# Side-chain replacements in a nanobody against YjbR

The target was the YjbR protein from Actinomycetes, and the binder was a nanobody (VHH). Nothing was measured: all structures and outcomes below are computational predictions.

Target sequence: MSATGDDVRAYALSLAETSEQFAWGMPIFRVAGKLFLTLPENETSMAVRCPAVDRDELVVAEPEKFWIAAHEANNPWVRVRLAALDDRDELEAIVLDSWRQAAPRHLLDDAE

Starting nanobody: EVQLAESGGGLVEPGGSLRLSCAASGRTSSIIGMGWGRQAPGKQRELVATIAADGYIKYVDSVKGRFTISRDNAKNTVYLQMNSLKPEDTAVYYCNAGYWESDDLIKESWGQGTQVTVSS

Predicted structure:
């Protein structure tokens, strides 16, 4: 097991204008009010923004890491099994990519 | 959309029990999770018990061991069993749900609320 919910939380909260709220049975994370990350299943997985084409490719290529929850099948959203991640760099890349999809323009310009 | 309808509030003596119900309707297959919040006079609304679509449950410390949230998926209904009620539990209780409104939009619904009053 290379990653935990605490690892995700620590990185997510290091990102600008990012906050954690507990709702809907799980921690949820917003950047400037817009949801980009959740920690479902007692923080054993995370869910992140992912365009549908990319999501479908990830699930086929690495089904041990990525899957689609039934109630999210029509949404640009993918589940990630934290224990299956290779390292911290992979975790951070996935979280940052989701954050960038939700972040307002002024945060993206500063991040260069 | 997801609409929420609460029921079950009322007046009860300290130490008593109440059971709240919240029926969800509309696009219920898109629900991410549900919960109960409460708002006492002069205070902000706070979530006190939540249940995810996967069944994971969380309570705030002040209600642990006294309140139990449960769900009946066949009826799209969540319940809050409130035992050992105290005067500080007096509040308007609101049902809450998070759900996918469209392919990339997540929204939150609150019900109209049901009053719970605990006094002798």
């Amino acid at each position: 097991m290379s990653a935990t919910g605490d690892d995700v939380r620590a990185y997510a909260l290091s990102l600008a204008e990012t906050s954690e709220q507990f709702a809907w049975g799980m921690p949820i994370f917003r950047v400037a009010g817009k949801l980009f990350l959740t920690l479902p299943e007692n923080e054993t997985s995370m869910a992140v923004r992912c365009p549908a084409v990319d999501r479908d490719e990830l699930v086929v290529a690495e089904p041990e890491k990525f899957w689609i929850a039934a109630h999210e099948a029509n949404n640009p959203w993918v589940r990630v099994r934290l224990a299956a991640l290779d390292d911290r760099d992979e975790l951070e890349a996935i979280v940052l990519d989701s954050w960038r999809q939700a972040a307002p323009r002024h945060l993206l310009d500063d991040a260069e | 959309e997801v609409q929420l309808a609460e029921s079950g509030g009322g007046l009860v003596e300290p130490g008593g029990s109440l059971r709240l119900s919240c029926a969800a309707s509309g696009r219920t297959s898109s629900i991410i999770g549900m919960g109960w919040g409460r708002q006492a006079p002069g205070k902000q609304r706070e979530l006190v018990a939540t249940i995810a679509a996967d069944g994971y449950i969380k309570y705030v410390d002040s209600v642990k061991g006294r309140f139990t949230i449960s769900r009946d998926n066949a009826k799209n209904t969540v319940y809050l069993q409130m035992n050992s009620l105290k005067p500080e539990d007096t509040a308007v209780y609101y049902c809450n749900a998070g759900y996918w409104e469209s392919d990339d939009l997540i929204k939150e619904s609150w019900g109209q609320g049901t009053q719970v009053t605990v006094s002798s």

Numbering is sequential along each chain and follows no antibody scheme.

The starting design closed around target Trp24. Binder Ile32, Thr50, Ile106 and Glu108 lay against it, Asn96 hydrogen-bonded to it, and Ala52 paired with its backbone. CDR2 also reached target Glu41, Asn42 and His71, while CDR3 covered target Asn75, Pro76 and Trp77. This design was the first baseline, and only a mutant that ranked better could displace it.

## 1. W100L

Binder Trp100, in CDR3, rested on target Asn75 and Trp77. Its replacement by leucine was predicted to destabilize the complex. The mutant could not be placed reliably, perhaps because leucine covers less surface than an indole ring.

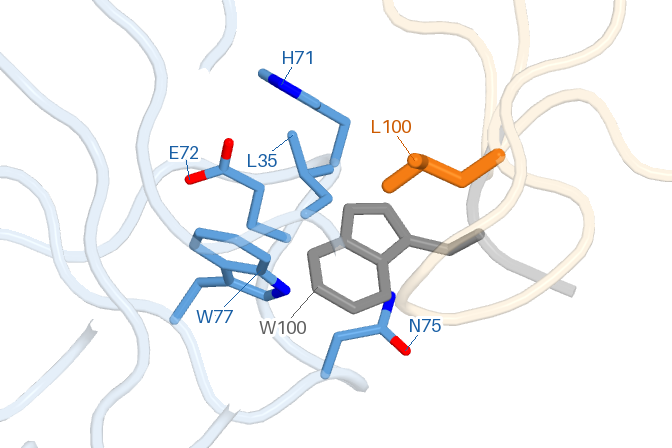
W100L, with the old side chain gray, the new one orange, and target residues including Leu35, Asn75 and Trp77 blue. Only one of the repeated predictions is pictured each time, with dashes for its possible hydrogen bonds; the text goes by what most predictions agree on, which may be fewer bonds.

## 2. I51L/W100L

This mutant again took the indole away from target Asn75 and Trp77, and also changed binder Ile51, which grazed target Trp24 and Gly25 from CDR2. It ranked far worse and gave no dependable pose. The steeper drop than with W100L alone suggested that Ile51 helps shape CDR2.

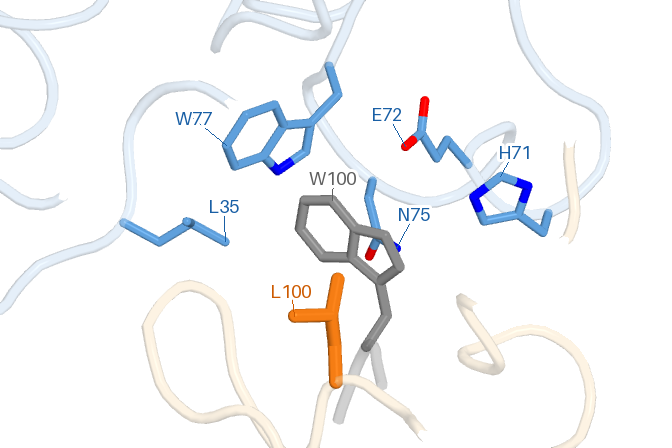
W100L beside target Leu35, His71, Glu72, Asn75 and Trp77.

## 3. T50S

In CDR2, binder Thr50 touched target Trp24 and hydrogen-bonded to the backbone of target Gly25. With serine, predicted binding was essentially unchanged, and threonine stayed. Ser50 still met target Trp24 but lost the hydrogen bond, while binder Glu108 gained one to that tryptophan. The threonine methyl appeared dispensable.

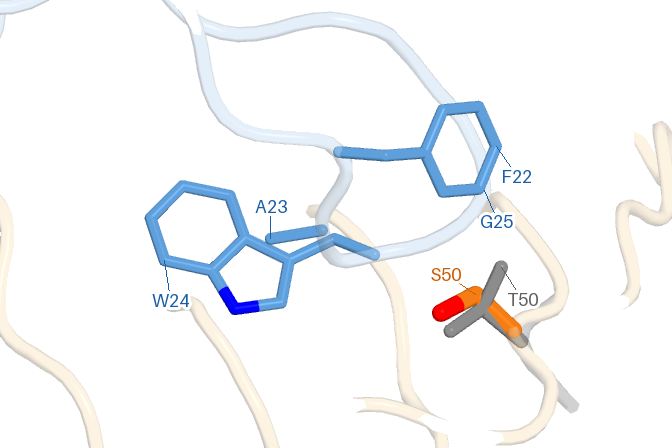
T50S with target Phe22, Ala23, Trp24 and Gly25.

## 4. E108Y

Binder Glu108, in CDR3, lay against target Trp24. Tyrosine was computed to be strongly unfavorable. No trustworthy pose emerged, but a rigid ring may have crowded the space around the target tryptophan.

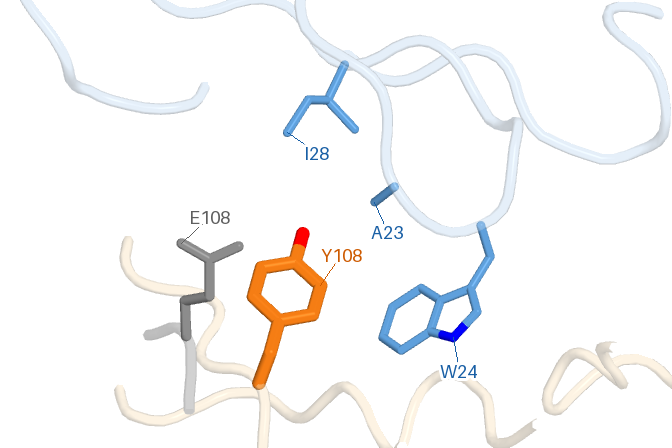
E108Y near target Ala23, Trp24 and Ile28.

## 5. D103E

Binder Asp103, in CDR3, made a backbone hydrogen bond to target Asn75. Glutamate was predicted to stabilize the complex and entered the baseline. Glu103 formed a salt bridge with target Arg49, lay along target Asn75 and Pro76, and made a backbone hydrogen bond to target Trp77. Elsewhere, binder Lys58 left target Phe22. The extra methylene probably supplied both reach and packing surface.

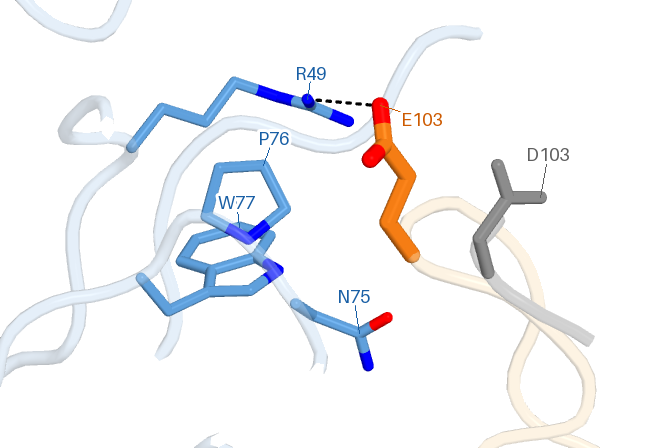
D103E with target Arg49, Asn75, Pro76 and Trp77, the old binder overlaid on the new pose.

## 6. D54E/D104F

Binder Asp54, in CDR2, formed a salt bridge with target Arg79 but also pressed against the like-charged target Glu41. Binder Asp104, in CDR3, touched target Lys34 and paired with target Arg49. Predicted binding was improved, and both replacements were carried forward.

Glu54 kept its salt bridge and now met target His71 in place of Glu41. Phe104 settled on target Pro76, and binder Glu108 gained a salt bridge with target Arg30. Reduced repulsion or aromatic packing on proline could each have helped, but neither replacement was tested alone.

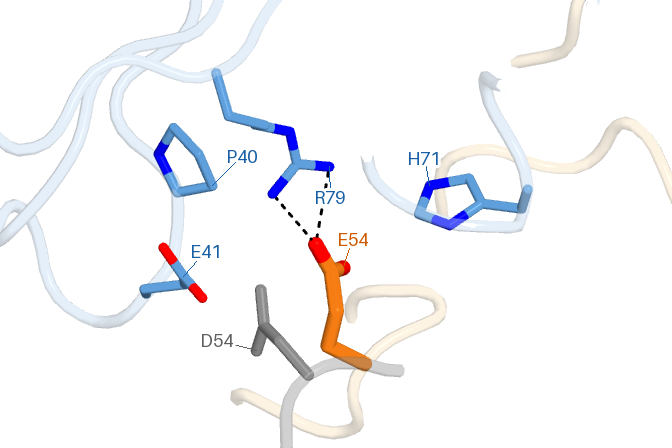
D54E among target Pro40, Glu41, His71 and Arg79.

## 7. I51Y/Y59Q

Both binder residues were marginal CDR2 contacts, Ile51 brushing target Trp24 and Gly25, and Tyr59 brushing target Phe22. The pair was predicted to be highly damaging. Tyr51 hardly reached target Trp24, and Gln59 held no lasting contact. Binder Leu47 and Thr50 came off target Ala23, and binder Lys58 came off target Gly25. Either replacement may have disturbed the support for these neighbors.

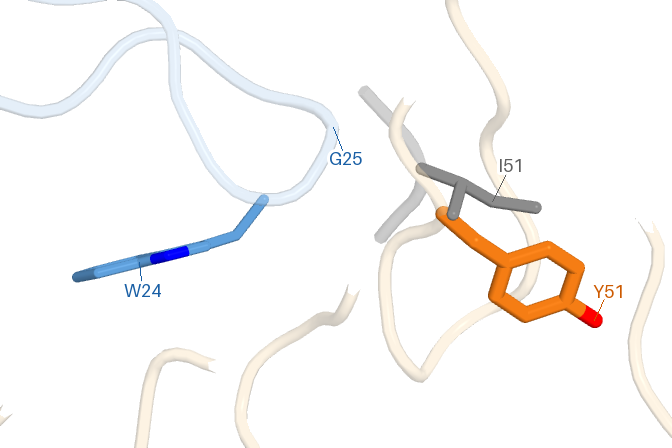
I51Y beside target Trp24 and Gly25.

## 8. S29I

Binder Ser29, in CDR1, only skimmed target His71. The isoleucine mutant ranked better and became the baseline. Ile29 had no persistent target contact, but binder Ser30 gained a hydrogen bond to the backbone of target His71, and binder Trp100 reached target Pro76. The effect was probably indirect, through loop positioning.

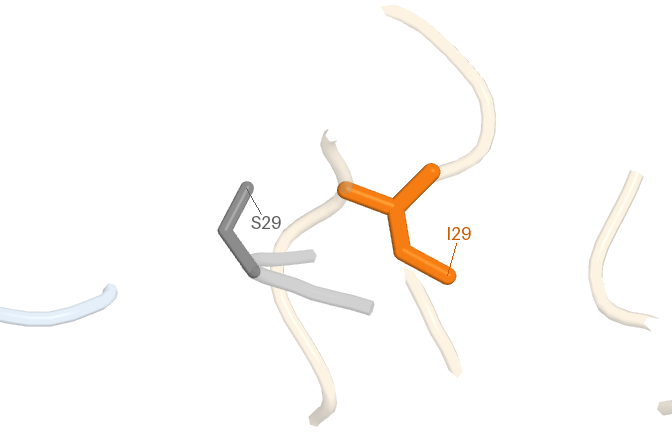
S29I, with the old binder overlaid on the new pose and no target residue near enough to draw.

## 9. E108I

Binder Glu108 now both touched target Trp24 and paired with target Arg30. Isoleucine sharply reduced predicted binding and left the pose uncertain. Losing the charge may have mattered, although tyrosine had failed before this salt bridge appeared. Both results fit a preference for a flexible, polar side chain.

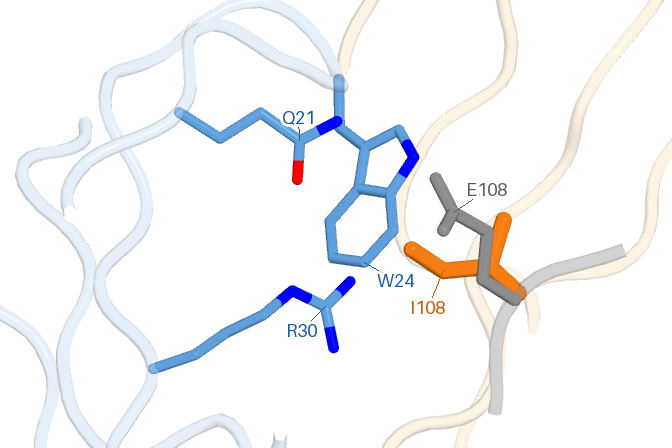
E108I overlaid on the earlier pose, with target Gln21, Trp24 and Arg30.

## 10. A52W

Binder Ala52, in CDR2, shared a backbone-to-backbone hydrogen bond with target Trp24. Tryptophan was predicted to destabilize the complex greatly. No reliable arrangement was found, suggesting that this baseline did not readily accommodate the large ring.

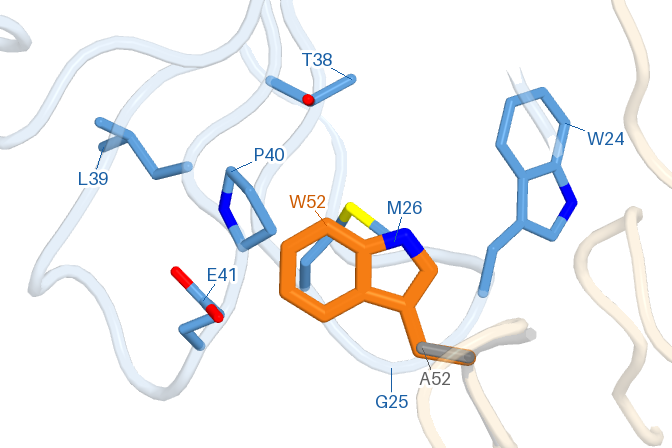
A52W overlaid on the earlier pose, near target Trp24, Met26, Pro40 and Glu41.

## 11. Y56H/E103L

Binder Tyr56, in CDR2, leaned on target Glu41 and Asn42, while binder Glu103 at this stage made a backbone hydrogen bond to target Asn75. The mutant was computed to be unfavorable. His56 retained only target Glu41, and Leu103 scarcely met target Asn74 and Pro76, although binder Ser30 gained a hydrogen bond to target Asn75. Thinner contact at either site could have caused the decline.

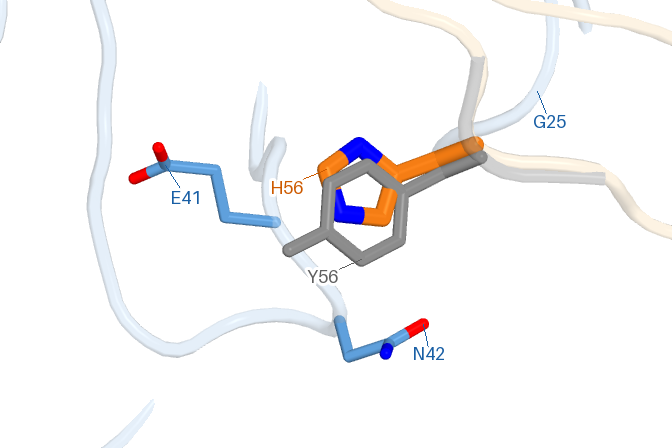
Y56H with target Gly25, Glu41 and Asn42.

## 12. A52W/E54L

Binder Ala52 bonded to the backbone of target Trp24, and binder Glu54 paired with target Arg79. Replacing both ranked far worse, with no credible pose. A52W had already failed on this baseline, so the leucine's share was unclear.

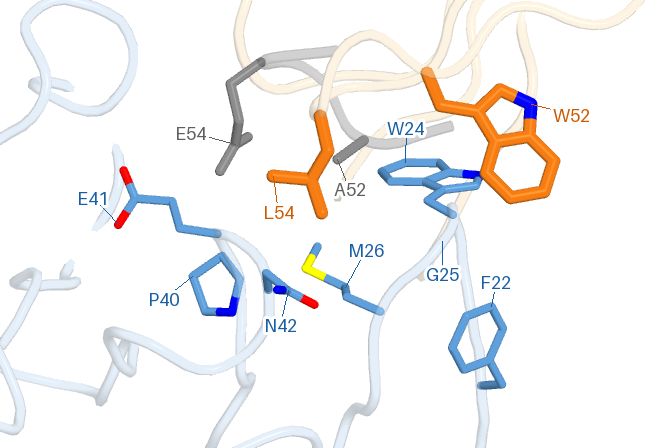
A52W/E54L near target Trp24, Met26, Pro40, Glu41 and Asn42.

## 13. T28V

Binder Thr28, in CDR1, had no consistent contact with the target. Valine, similar in shape but lacking the hydroxyl, reduced predicted binding. Val28 also stayed clear of the target, but binder Ser30 lost its hydrogen bond to the backbone of target His71. The hydroxyl may have helped organize the loop.

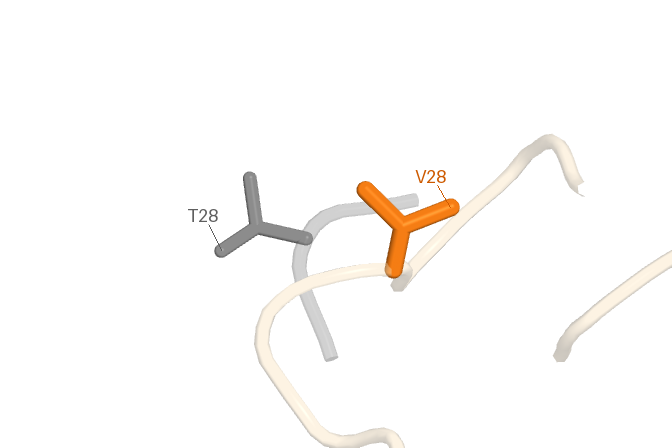
T28V, with the old binder overlaid on the new pose and no target residue within drawing range.

## 14. T50S

Binder Thr50 now contacted target Ala23 and Trp24 and hydrogen-bonded to the backbone of target Gly25. Serine was predicted to be tolerated, with no clear gain, and was not adopted. Ser50 kept those contacts and added a hydrogen bond to the backbone of target Trp24. Either small hydroxyl-bearing residue seemed to suit the site.

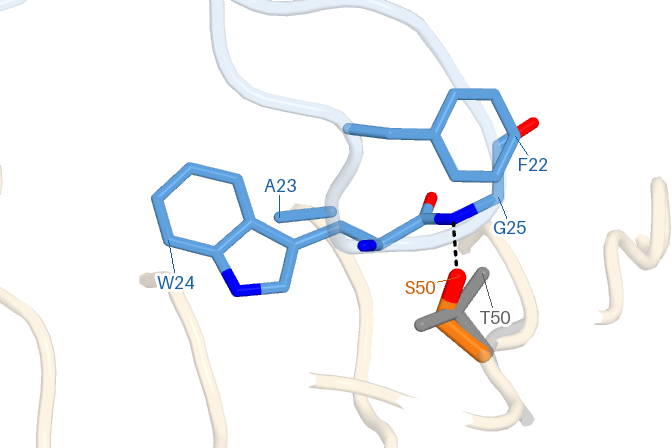
T50S against target Phe22, Ala23, Trp24 and Gly25.

## 15. E54L

Here binder Glu54, the salt-bridge partner of target Arg79, was replaced alone. Leucine was computed to be very unfavorable, and the binder's placement became uncertain. Since aspartate and glutamate had both paired with that arginine, the missing carboxylate was the likely cause.

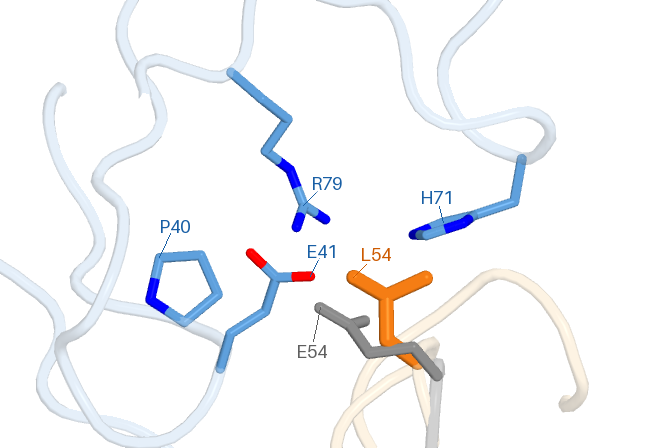
E54L overlaid on the earlier pose, with target Pro40, Glu41, His71 and Arg79.

## 16. I29S/A52W

Binder Ile29, which had no lasting target contact, reverted to serine, and binder Ala52, backbone-bonded to target Trp24, became tryptophan. The combination was predicted to be advantageous and became the baseline.

The pose shifted. Trp52 spread across target Trp24, Met26, Pro40 and Glu41, a largely nonpolar patch suited to an indole, while Ser29 grazed target Ala70 and His71. Binder Ile32 reached target His71, and binder Glu54 hydrogen-bonded to target Trp67, though it drew near the like-charged target Glu41. Binder Ser30 lost its bond to target His71, and binder Leu47 and Thr50 left target Ala23.

Only position 29 distinguished this mutant from mutant 10, so the value of Trp52 depended on it. Serine may have permitted the shift, but its contacts did not show how.

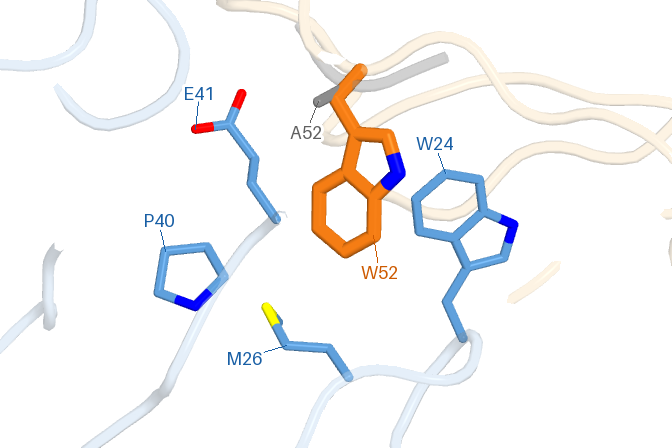
A52W with target Trp24, Met26, Pro40 and Glu41, the old binder overlaid on the new pose.

## 17. S29P/G55M

Binder Ser29 lightly touched target Ala70 and His71, and binder Gly55, in CDR2, just reached target Glu41. The replacements were predicted to be severely damaging, and no pose could be trusted. Proline may have constrained CDR1, or methionine may have strained the CDR2 turn.

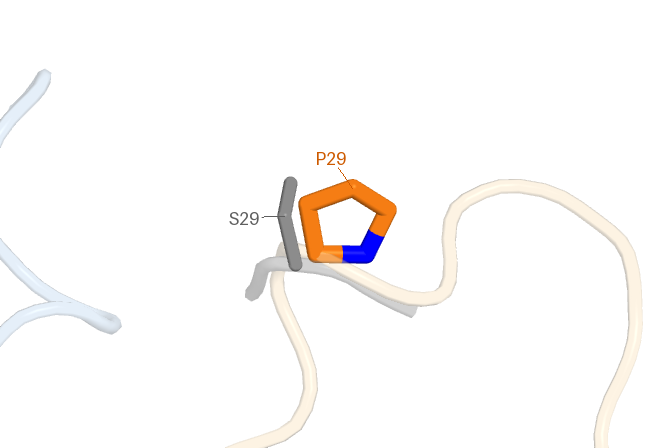
S29P overlaid on the earlier pose, with no target residue close enough to show.

## 18. M34L/G55N

Binder Met34, in CDR1, made glancing contact with target Trp24, as binder Gly55 did with target Glu41. The mutant ranked about level with the baseline and was not kept. Both new side chains remained peripheral. Binder Tyr56 gained a backbone hydrogen bond to target Glu41, while binder Ile32 left target His71 and binder Trp100 lost a hydrogen bond to target Glu72. These changes may have offset one another.

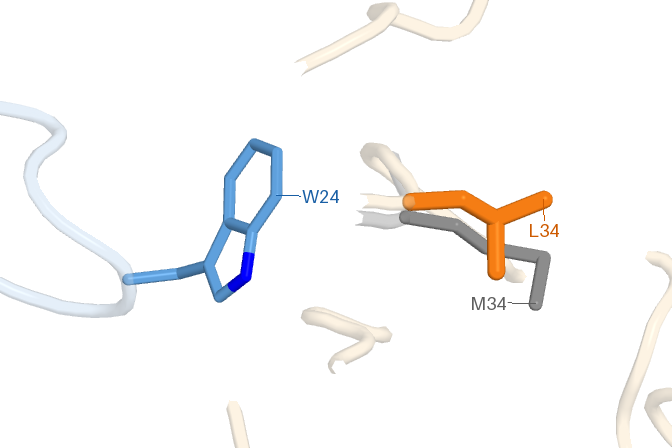
M34L beside target Trp24.

## The resulting design

Mutant 16 was the best overall. It carried A52W/D54E/D103E/D104F, ranked far better than the start, and had a confidently predicted interface.

Final nanobody: EVQLAESGGGLVEPGGSLRLSCAASGRTSSIIGMGWGRQAPGKQRELVATIWAEGYIKYVDSVKGRFTISRDNAKNTVYLQMNSLKPEDTAVYYCNAGYWESEFLIKESWGQGTQVTVSS

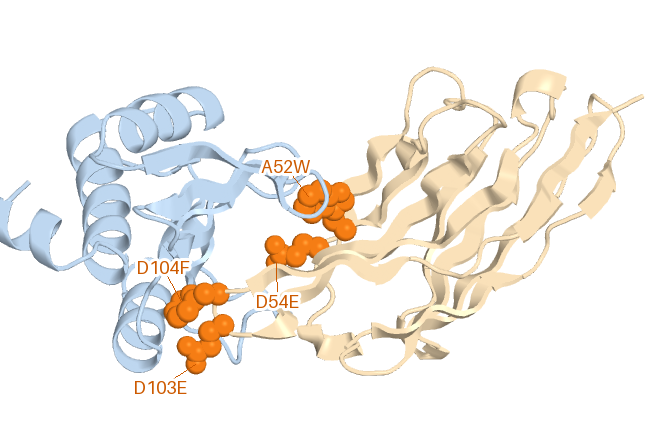
The whole final complex, with the target pale blue, the binder pale orange, and side chains that differ from the start as orange spheres.

The predictions favor a binder that encloses target Trp24 with Ile32, a small hydroxyl-bearing residue at 50, a hydrogen-bonding Asn96 and a flexible Glu108. In CDR2, they favor an acid at 54 facing target Arg79, tyrosine at 56 over target Glu41 and Asn42, and tryptophan at 52 against target Met26 and Pro40, provided it is paired with serine at binder position 29. In CDR3, they favor Trp100, Glu103 and Phe104, whose rings and methylenes cover target Asn75, Pro76 and Trp77.

They disfavor leucine at binder positions 54 or 100, tyrosine or isoleucine at 108, and Trp52 combined with Ile29. They also favor retaining binder Thr28 and Ile51, even though these made little or no contact with the target.